Scientist: The target is a PfpI family intracellular protease.

Target sequence: MSKIATIITDLVEDIEVTSPKEALENAGHEVVIISNEGVDSVTGKKGTTFAVDASIDTINFSDFDALLIPGGFSPDQLRTDERYVTLTKEFLTSEKPVFAICHGPQLFIQTGLTKELTLTGYDSIRPDLTYAGATVKDEPVVIDDTYHLITSRNPDDLDAFNQAITTALEGNK

Starting minibinder: SSSAERMRELQIRLAELIRIYQLLSEFHAMMVRNGGPQSIIRRAQADLEELVRERADTERRMAEVAQ

Computed backbone of the complex, before any changes:
Amino acid sequence: MSKIATIITDLVEDIEVTSPKEALENAGHEVVIISNEGVDSVTGKKGTTFAVDASIDTINFSDFDALLIPGGFSPDQLRTDERYVTLTKEFLTSEKPVFAICHGPQLFIQTGLTKELTLTGYDSIRPDLTYAGATVKDEPVVIDDTYHLITSRNPDDLDAFNQAITTALEGNK
Amino acid sequence: SSSAERMRELQIRLAELIRIYQLLSEFHAMMVRNGGPQSIIRRAQADLEELVRERADTERRMAEVAQ
Repeated sequence: MSKIATIITDLVEDIEVTSPKEALENAGHEVVIISNEGVDSVTGKKGTTFAVDASIDTINFSDFDALLIPGGFSPDQLRTDERYVTLTKEFLTSEKPVFAICHGPQLFIQTGLTKELTLTGYDSIRPDLTYAGATVKDEPVVIDDTYHLITSRNPDDLDAFNQAITTALEGNK
Repeated sequence: SSSAERMRELQIRLAELIRIYQLLSEFHAMMVRNGGPQSIIRRAQADLEELVRERADTERRMAEVAQ
């Protein structure tokens, strides 16, 4: 059983939270929704309300086994706050996997690690990721084995994304 | 009855659309003001236009149920 840190703000892509959350919970893992202090809930861009389980200022990196970064307009907001960039970098420089979909990879741009990453993301940000130095592929799932990073492009990839992230966590027991 | 249940569902959806529009409008304004990525600004603008259409459709359906 793994404990998954999931960082989101208002205007997150609803299904990129609910679908991986369901898949991970069905596999026996715990998904923890993390957002800013004082925020009790987050509203997705399609109207879903997500209860916030923990605040970014109270969590400890050591308590989590993986990071999940859903897309929508959430990652662009999160990356303006250094706490989320720092958390993302901590995961990327660890043995713990990082799962990101759609706009989620925007958080990698400010980590200083993008030149070392192989990934995908939402269509319109793939040029940004390329200019930040990443090796970018247009595939449903891209796995960077060095960084234990699994990325996907958009909701059409969710079935493949969910299979890849649950498979990655089976190795972690 | 099913008409009353349908009206309540439409009222809930209308409130959701209004809230999402407010959040997205504030986000879009911030991105324009701060010179954020054009792809994000264009996506937010397109989603705002869709929300206007969805709200109008929801209000139309509410008027139909009320008849």

All structures and binding effects here are computed predictions, not experimental findings.

What does the binder change p.Ile40Asp do?

Colleague: Ile40, in helix 2, rests against target Phe73. The change is predicted to weaken binding greatly, leaving no reliable bound arrangement. Putting a charge beside that ring probably costs hydrophobic contact in this setting.

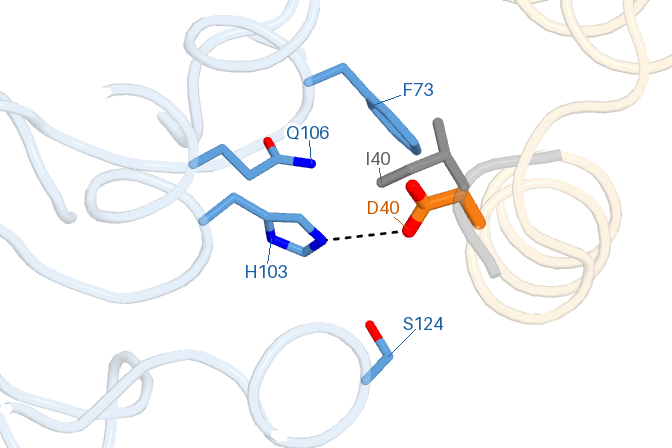
Binder p.Ile40Asp, old side chain gray and new orange, with target Phe73, His103, Gln106 and Ser124 in blue. Dashes in these pictures mark polar contacts in a single prediction; the text follows the consensus of the predictions, so the two can differ.

Scientist: And p.Glu16Thr, in helix 1?

Colleague: Glu16 only grazes target Gly47. Predicted affinity hardly moves. Threonine sits more firmly on Gly47, but binder Arg13 loses its hydrogen bond to the target's Lys46 backbone, so the effects may cancel.

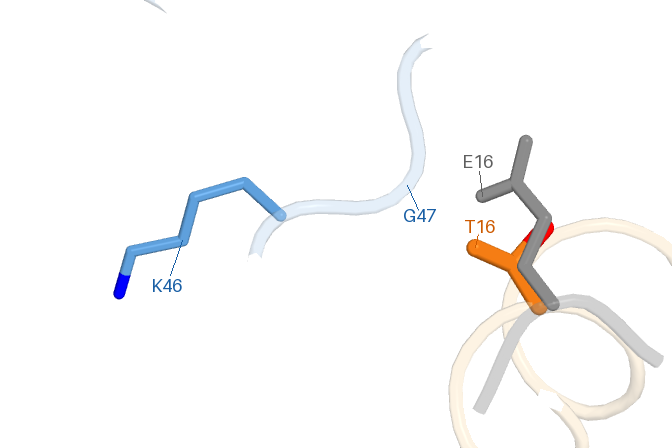
Binder p.Glu16Thr with target Lys46 and Gly47.

Scientist: What about p.Leu23Gln?

Colleague: Leu23, in helix 1, lies against target Leu11 and Thr43. Glutamine is predicted to be very damaging, and no convincing complex emerges. A polar amide probably suits this patch poorly.

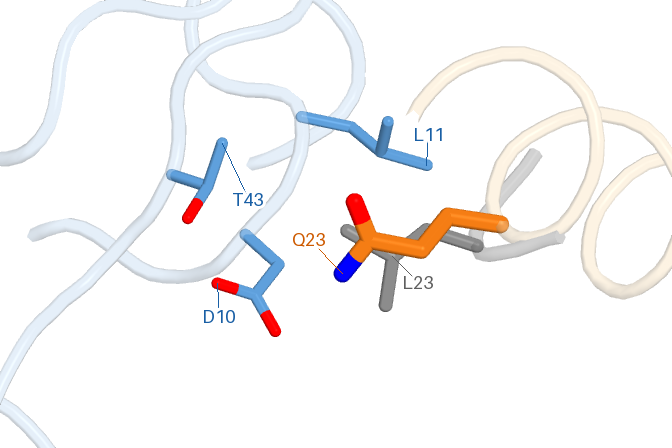
Binder p.Leu23Gln with target Asp10, Leu11 and Thr43.

Scientist: How does p.Arg43Lys fare?

Colleague: Arg43, in helix 2, touches target Phe73 and hydrogen-bonds to Tyr122, close to the target's similarly charged Lys45. The design ranks better and becomes the baseline. Lysine keeps the ring contact and the charge conflict but loses the hydrogen bond, so the contacts don't explain the gain.

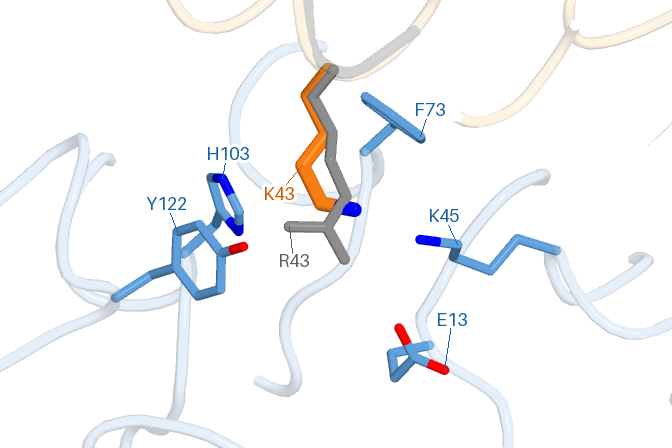
Binder p.Arg43Lys with target Lys45, Phe73 and Tyr122.

Scientist: What happens with p.Phe27Leu?

Colleague: Phe27, in helix 1, meets target Leu11, Phe73 and Gln77. Leucine is predicted to be tolerated, without displacing the baseline. It reaches the same partners, and binder Pro37 now touches target Asp76, so a smaller hydrophobic group seems sufficient.

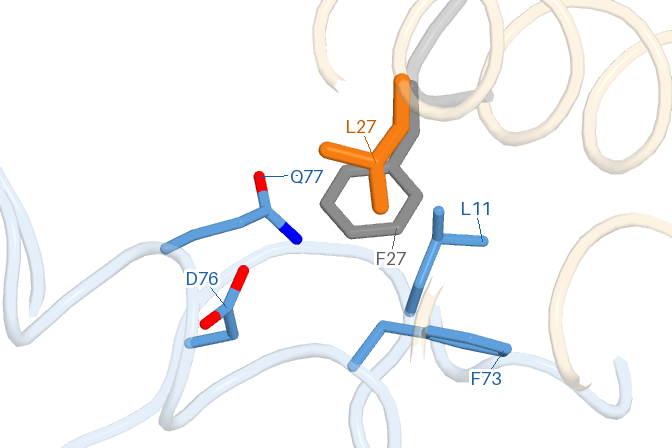
Binder p.Phe27Leu with target Leu11, Phe73, Asp76 and Gln77.

Scientist: And p.Glu16Gln/p.Val32Ile/p.Lys43Arg together?

Colleague: Glu16 brushes target Gly47, Val32 has no lasting target contact, and Lys43 touches target Phe73 near Lys45. The design ranks about level, so the baseline stays. Arginine regains its bond to target Tyr122, while the other changes add no contacts. That bond apparently guarantees no gain.

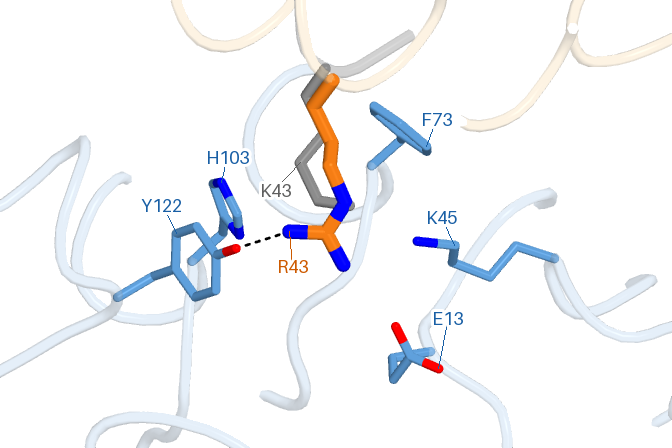
Binder p.Lys43Arg with target Lys45, Phe73 and Tyr122.

Scientist: What of p.Ile20Ala/p.Ile40Asp/p.Lys43Glu?

Colleague: Ile20, in helix 1, covers target Lys45, Lys46 and Gly47. Binder Ile40 and Lys43 both meet target Phe73, with Lys43 near target Lys45. Predicted affinity rises, making this the baseline.

Glu43 forms a salt bridge with target Lys45, though it lies near the target's negative Glu13. Both it and Asp40 touch Phe73, while Ala20 only skims the target. Elsewhere, binder Glu16 hydrogen-bonds to target Thr49, binder Glu50 meets target Lys46, and binder Asp47 shifts its packing from Phe73 to Lys45. Turning repulsion into attraction plausibly helps, but no change is isolated. Notice that Asp40, predicted to be very harmful alone, is accommodated in this company.

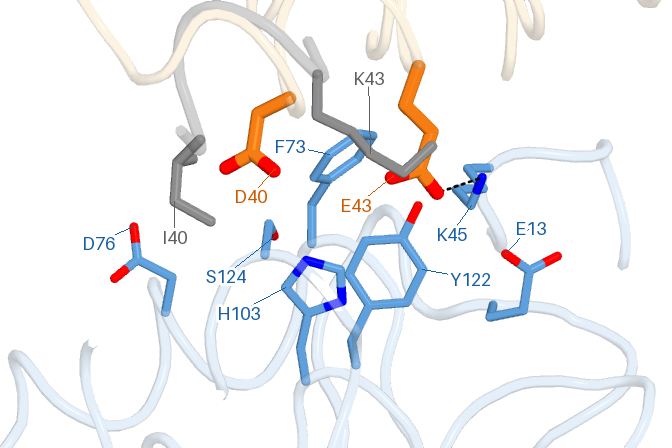
Binder p.Ile40Asp/p.Lys43Glu with target Glu13, Lys45, Phe73 and His103.

Scientist: What does p.Arg55Ile do?

Colleague: Arg55, in helix 2, has no regular partner on the target. The change is predicted to be harmless but isn't kept. Isoleucine finds no partner either, which probably explains it.

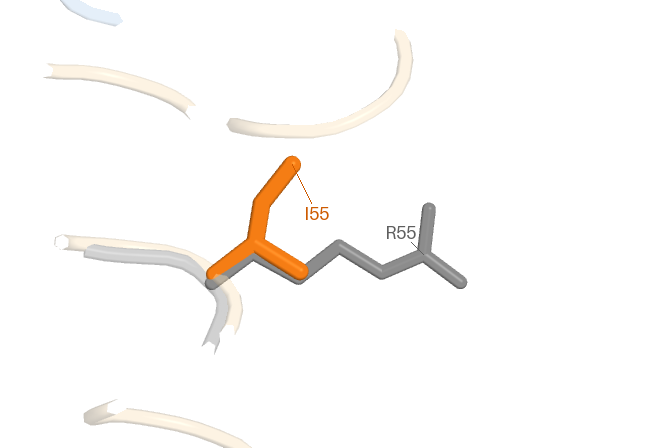
Binder p.Arg55Ile, with no target residue near enough to draw.

Scientist: How about p.Leu17Pro/p.Leu23Arg/p.Ala44Met?

Colleague: Leu17 grazes target Lys46, Leu23 now rests on target Asp10 and Thr43, and Ala44 meets target Phe73. This design ranks far worse. Arg23 makes a salt bridge with Asp10 and Met44 still touches Phe73, but Pro17 loses contact, and binder Glu16 no longer bonds to target Thr49. Proline may disturb helix 1, or the longer side chains may fit badly; their effects can't be separated.

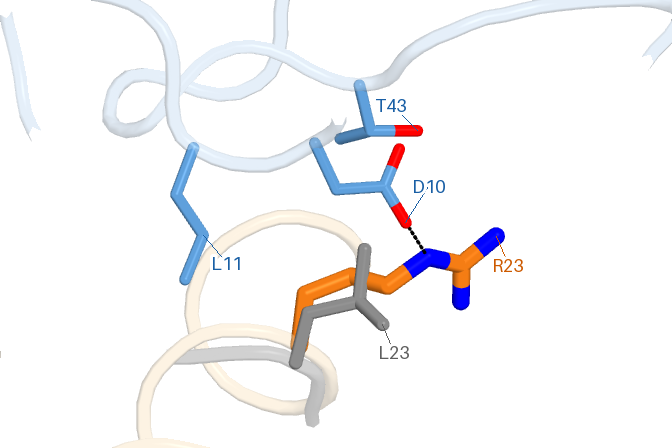
Binder p.Leu23Arg with target Asp10, Leu11 and Thr43.

Scientist: And p.Ala4Pro/p.Gln22Glu/p.Asp40Thr?

Colleague: Of these, only Asp40 consistently touches the target, at Phe73. Predicted binding is essentially unchanged, and the baseline stands. Threonine keeps that contact, while binder Glu43 gains a hydrogen bond to target His103 and packing against target Tyr122. Pro4 and Glu22 remain outside the interface, where they probably matter little.

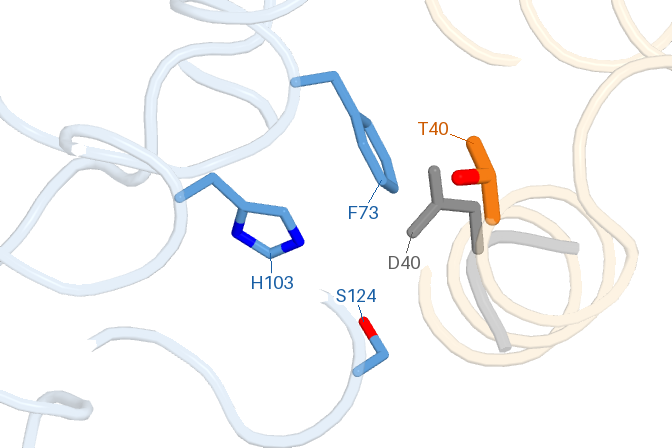
Binder p.Asp40Thr with target Phe73, His103 and Ser124.

Scientist: What follows from p.Arg13Asp/p.Leu23Gln/p.Leu24Val?

Colleague: Along helix 1, Arg13 bonds to the target's Lys46 backbone, Leu23 contacts target Asp10 and Thr43, and Leu24 lies against target Leu11 and Phe73. Predicted affinity falls sharply, and the binder can't be placed with confidence. Gln23 did this alone on the starting design and may be enough here, so the costs of the other changes are unknown.

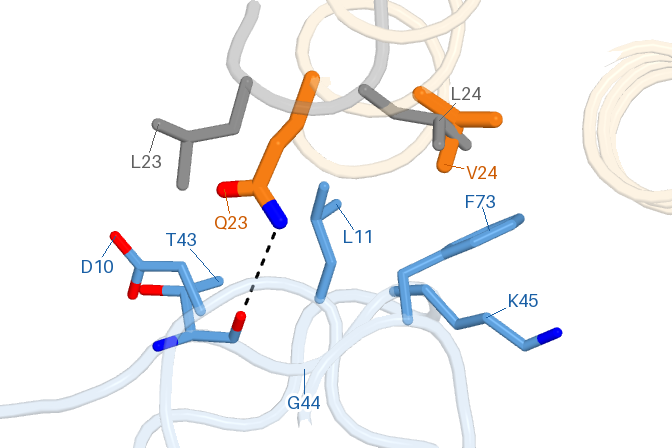
Binder p.Leu23Gln/p.Leu24Val with target Asp10, Leu11, Thr43 and Phe73.

Scientist: How does p.Gln38Glu compare?

Colleague: Gln38, early in helix 2, makes no sustained target contact. The design ranks alongside the baseline, which stays. Glutamate also stays clear of the target, so its charge probably has little to act on.

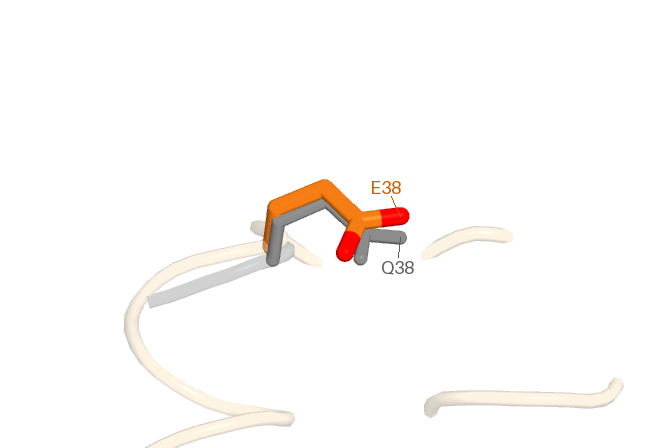
Binder p.Gln38Glu, with no target residue within drawing range.

Scientist: And p.Asp40Thr by itself?

Colleague: Asp40 leans on target Phe73. The swap is predicted to be neutral and isn't carried forward. Threonine touches the same ring, suggesting that this baseline doesn't need a negative charge there.

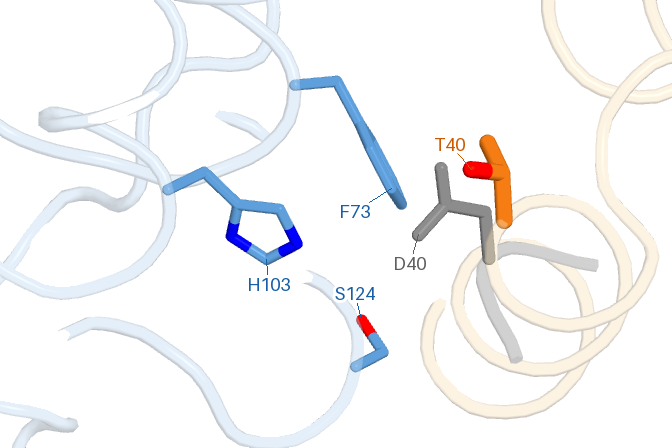
Binder p.Asp40Thr beside target Phe73, His103 and Ser124.

Scientist: What about p.Leu17Ser?

Colleague: Leu17 has only a glancing contact with target Lys46. Serine is predicted to be harmful. That contact disappears, as do the links from binder Glu16 to target Thr49 and binder Glu50 to target Lys46. Serine favors helices less than leucine does, so it may hold the surrounding side chains in place less well.

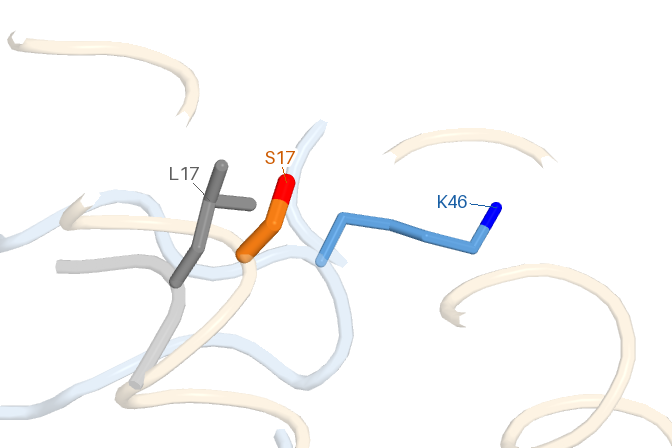
Binder p.Leu17Ser with target Lys46.

Scientist: What happens with p.Phe27Tyr?

Colleague: In this baseline, Phe27 sits against target Leu11 and Phe73. Tyrosine is predicted to strengthen binding and joins the baseline. It preserves both contacts and hydrogen-bonds to target Asp76. Binder Arg13 also gains a bond to the target's Gly47 backbone, and binder Leu23 and Met31 reach target Leu11 and Phe73 respectively, though binder Glu50 leaves target Lys46. The likely benefit is a hydroxyl that adds a polar anchor without sacrificing ring packing.

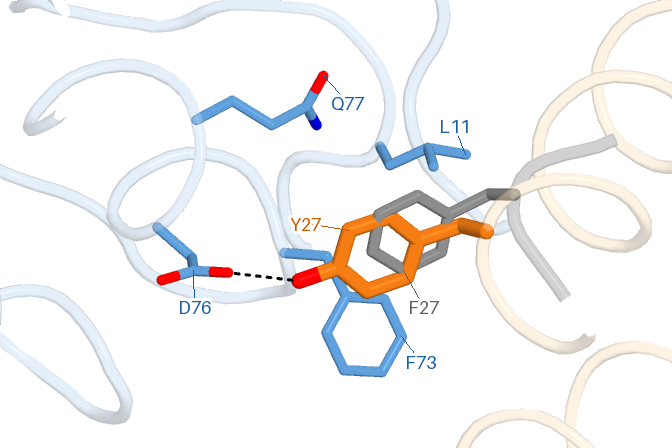
Binder p.Phe27Tyr with target Leu11, Phe73, Asp76 and Gln77.

Scientist: And p.Arg19Thr/p.Glu43Leu/p.Ala44Tyr?

Colleague: Arg19, in helix 1, has a salt bridge to target Asp10 and a hydrogen bond to target Thr43. Glu43 pairs with target Lys45, bonds to target Tyr122 and, like Ala44, touches target Phe73. The combination is predicted to be highly damaging. Thr19, Leu43 and Tyr44 merely rest against Thr43, Tyr122 and Phe73 respectively, and binder Pro37, Ser39 and Asp40 lose contacts too. The missing salt bridges and crowding by tyrosine could each contribute.

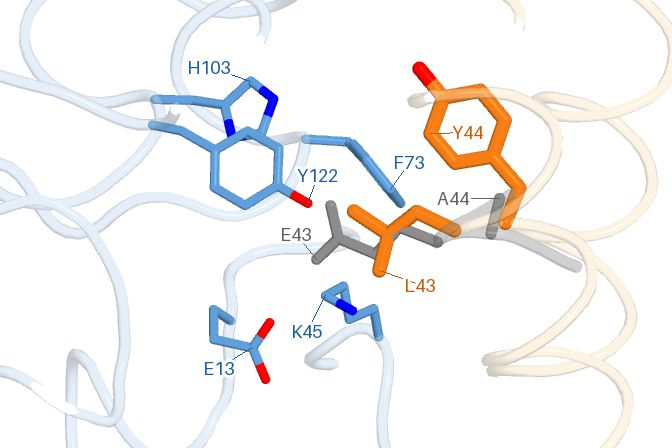
Binder p.Glu43Leu/p.Ala44Tyr with target Lys45, Phe73 and Tyr122.

Scientist: Which design ranks best overall?

Colleague: The one carrying p.Ile20Ala/p.Phe27Tyr/p.Ile40Asp/p.Arg43Glu. It ranks far better than the start, with a confidently predicted interface.

Final sequence: SSSAERMRELQIRLAELIRAYQLLSEYHAMMVRNGGPQSDIREAQADLEELVRERADTERRMAEVAQ

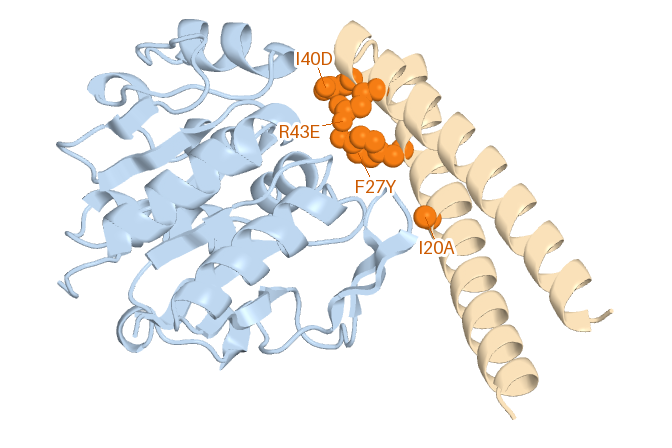
The final complex, with the target pale blue, the binder pale orange and side chains that differ from the start as orange spheres.

Scientist: So what does this target want from a binder?

Colleague: The predictions favor hydrophobic cover over target Leu11 and Phe73, supplied by binder Leu23, Leu24, Tyr27, Met31 and Ala44. Tyrosine at 27 has direct support as a single change, and it also reaches target Asp76.

Around that core, they favor complementary charges: binder Arg19 for target Asp10, and binder Glu43 and Asp47 for target Lys45. Binder Arg13 and Glu16 add hydrogen bonds. Position 40 depends on context, accepting aspartate or threonine once Ala20 and Glu43 are present, while positions 38 and 55 tolerate the changes tried.

They disfavor glutamine at 23 and serine at 17, where even a marginal contact residue seems to matter. Proline at 17, arginine at 23, bulky residues at 44 and removal of the salt bridges also deserve caution, although that evidence comes only from combined changes.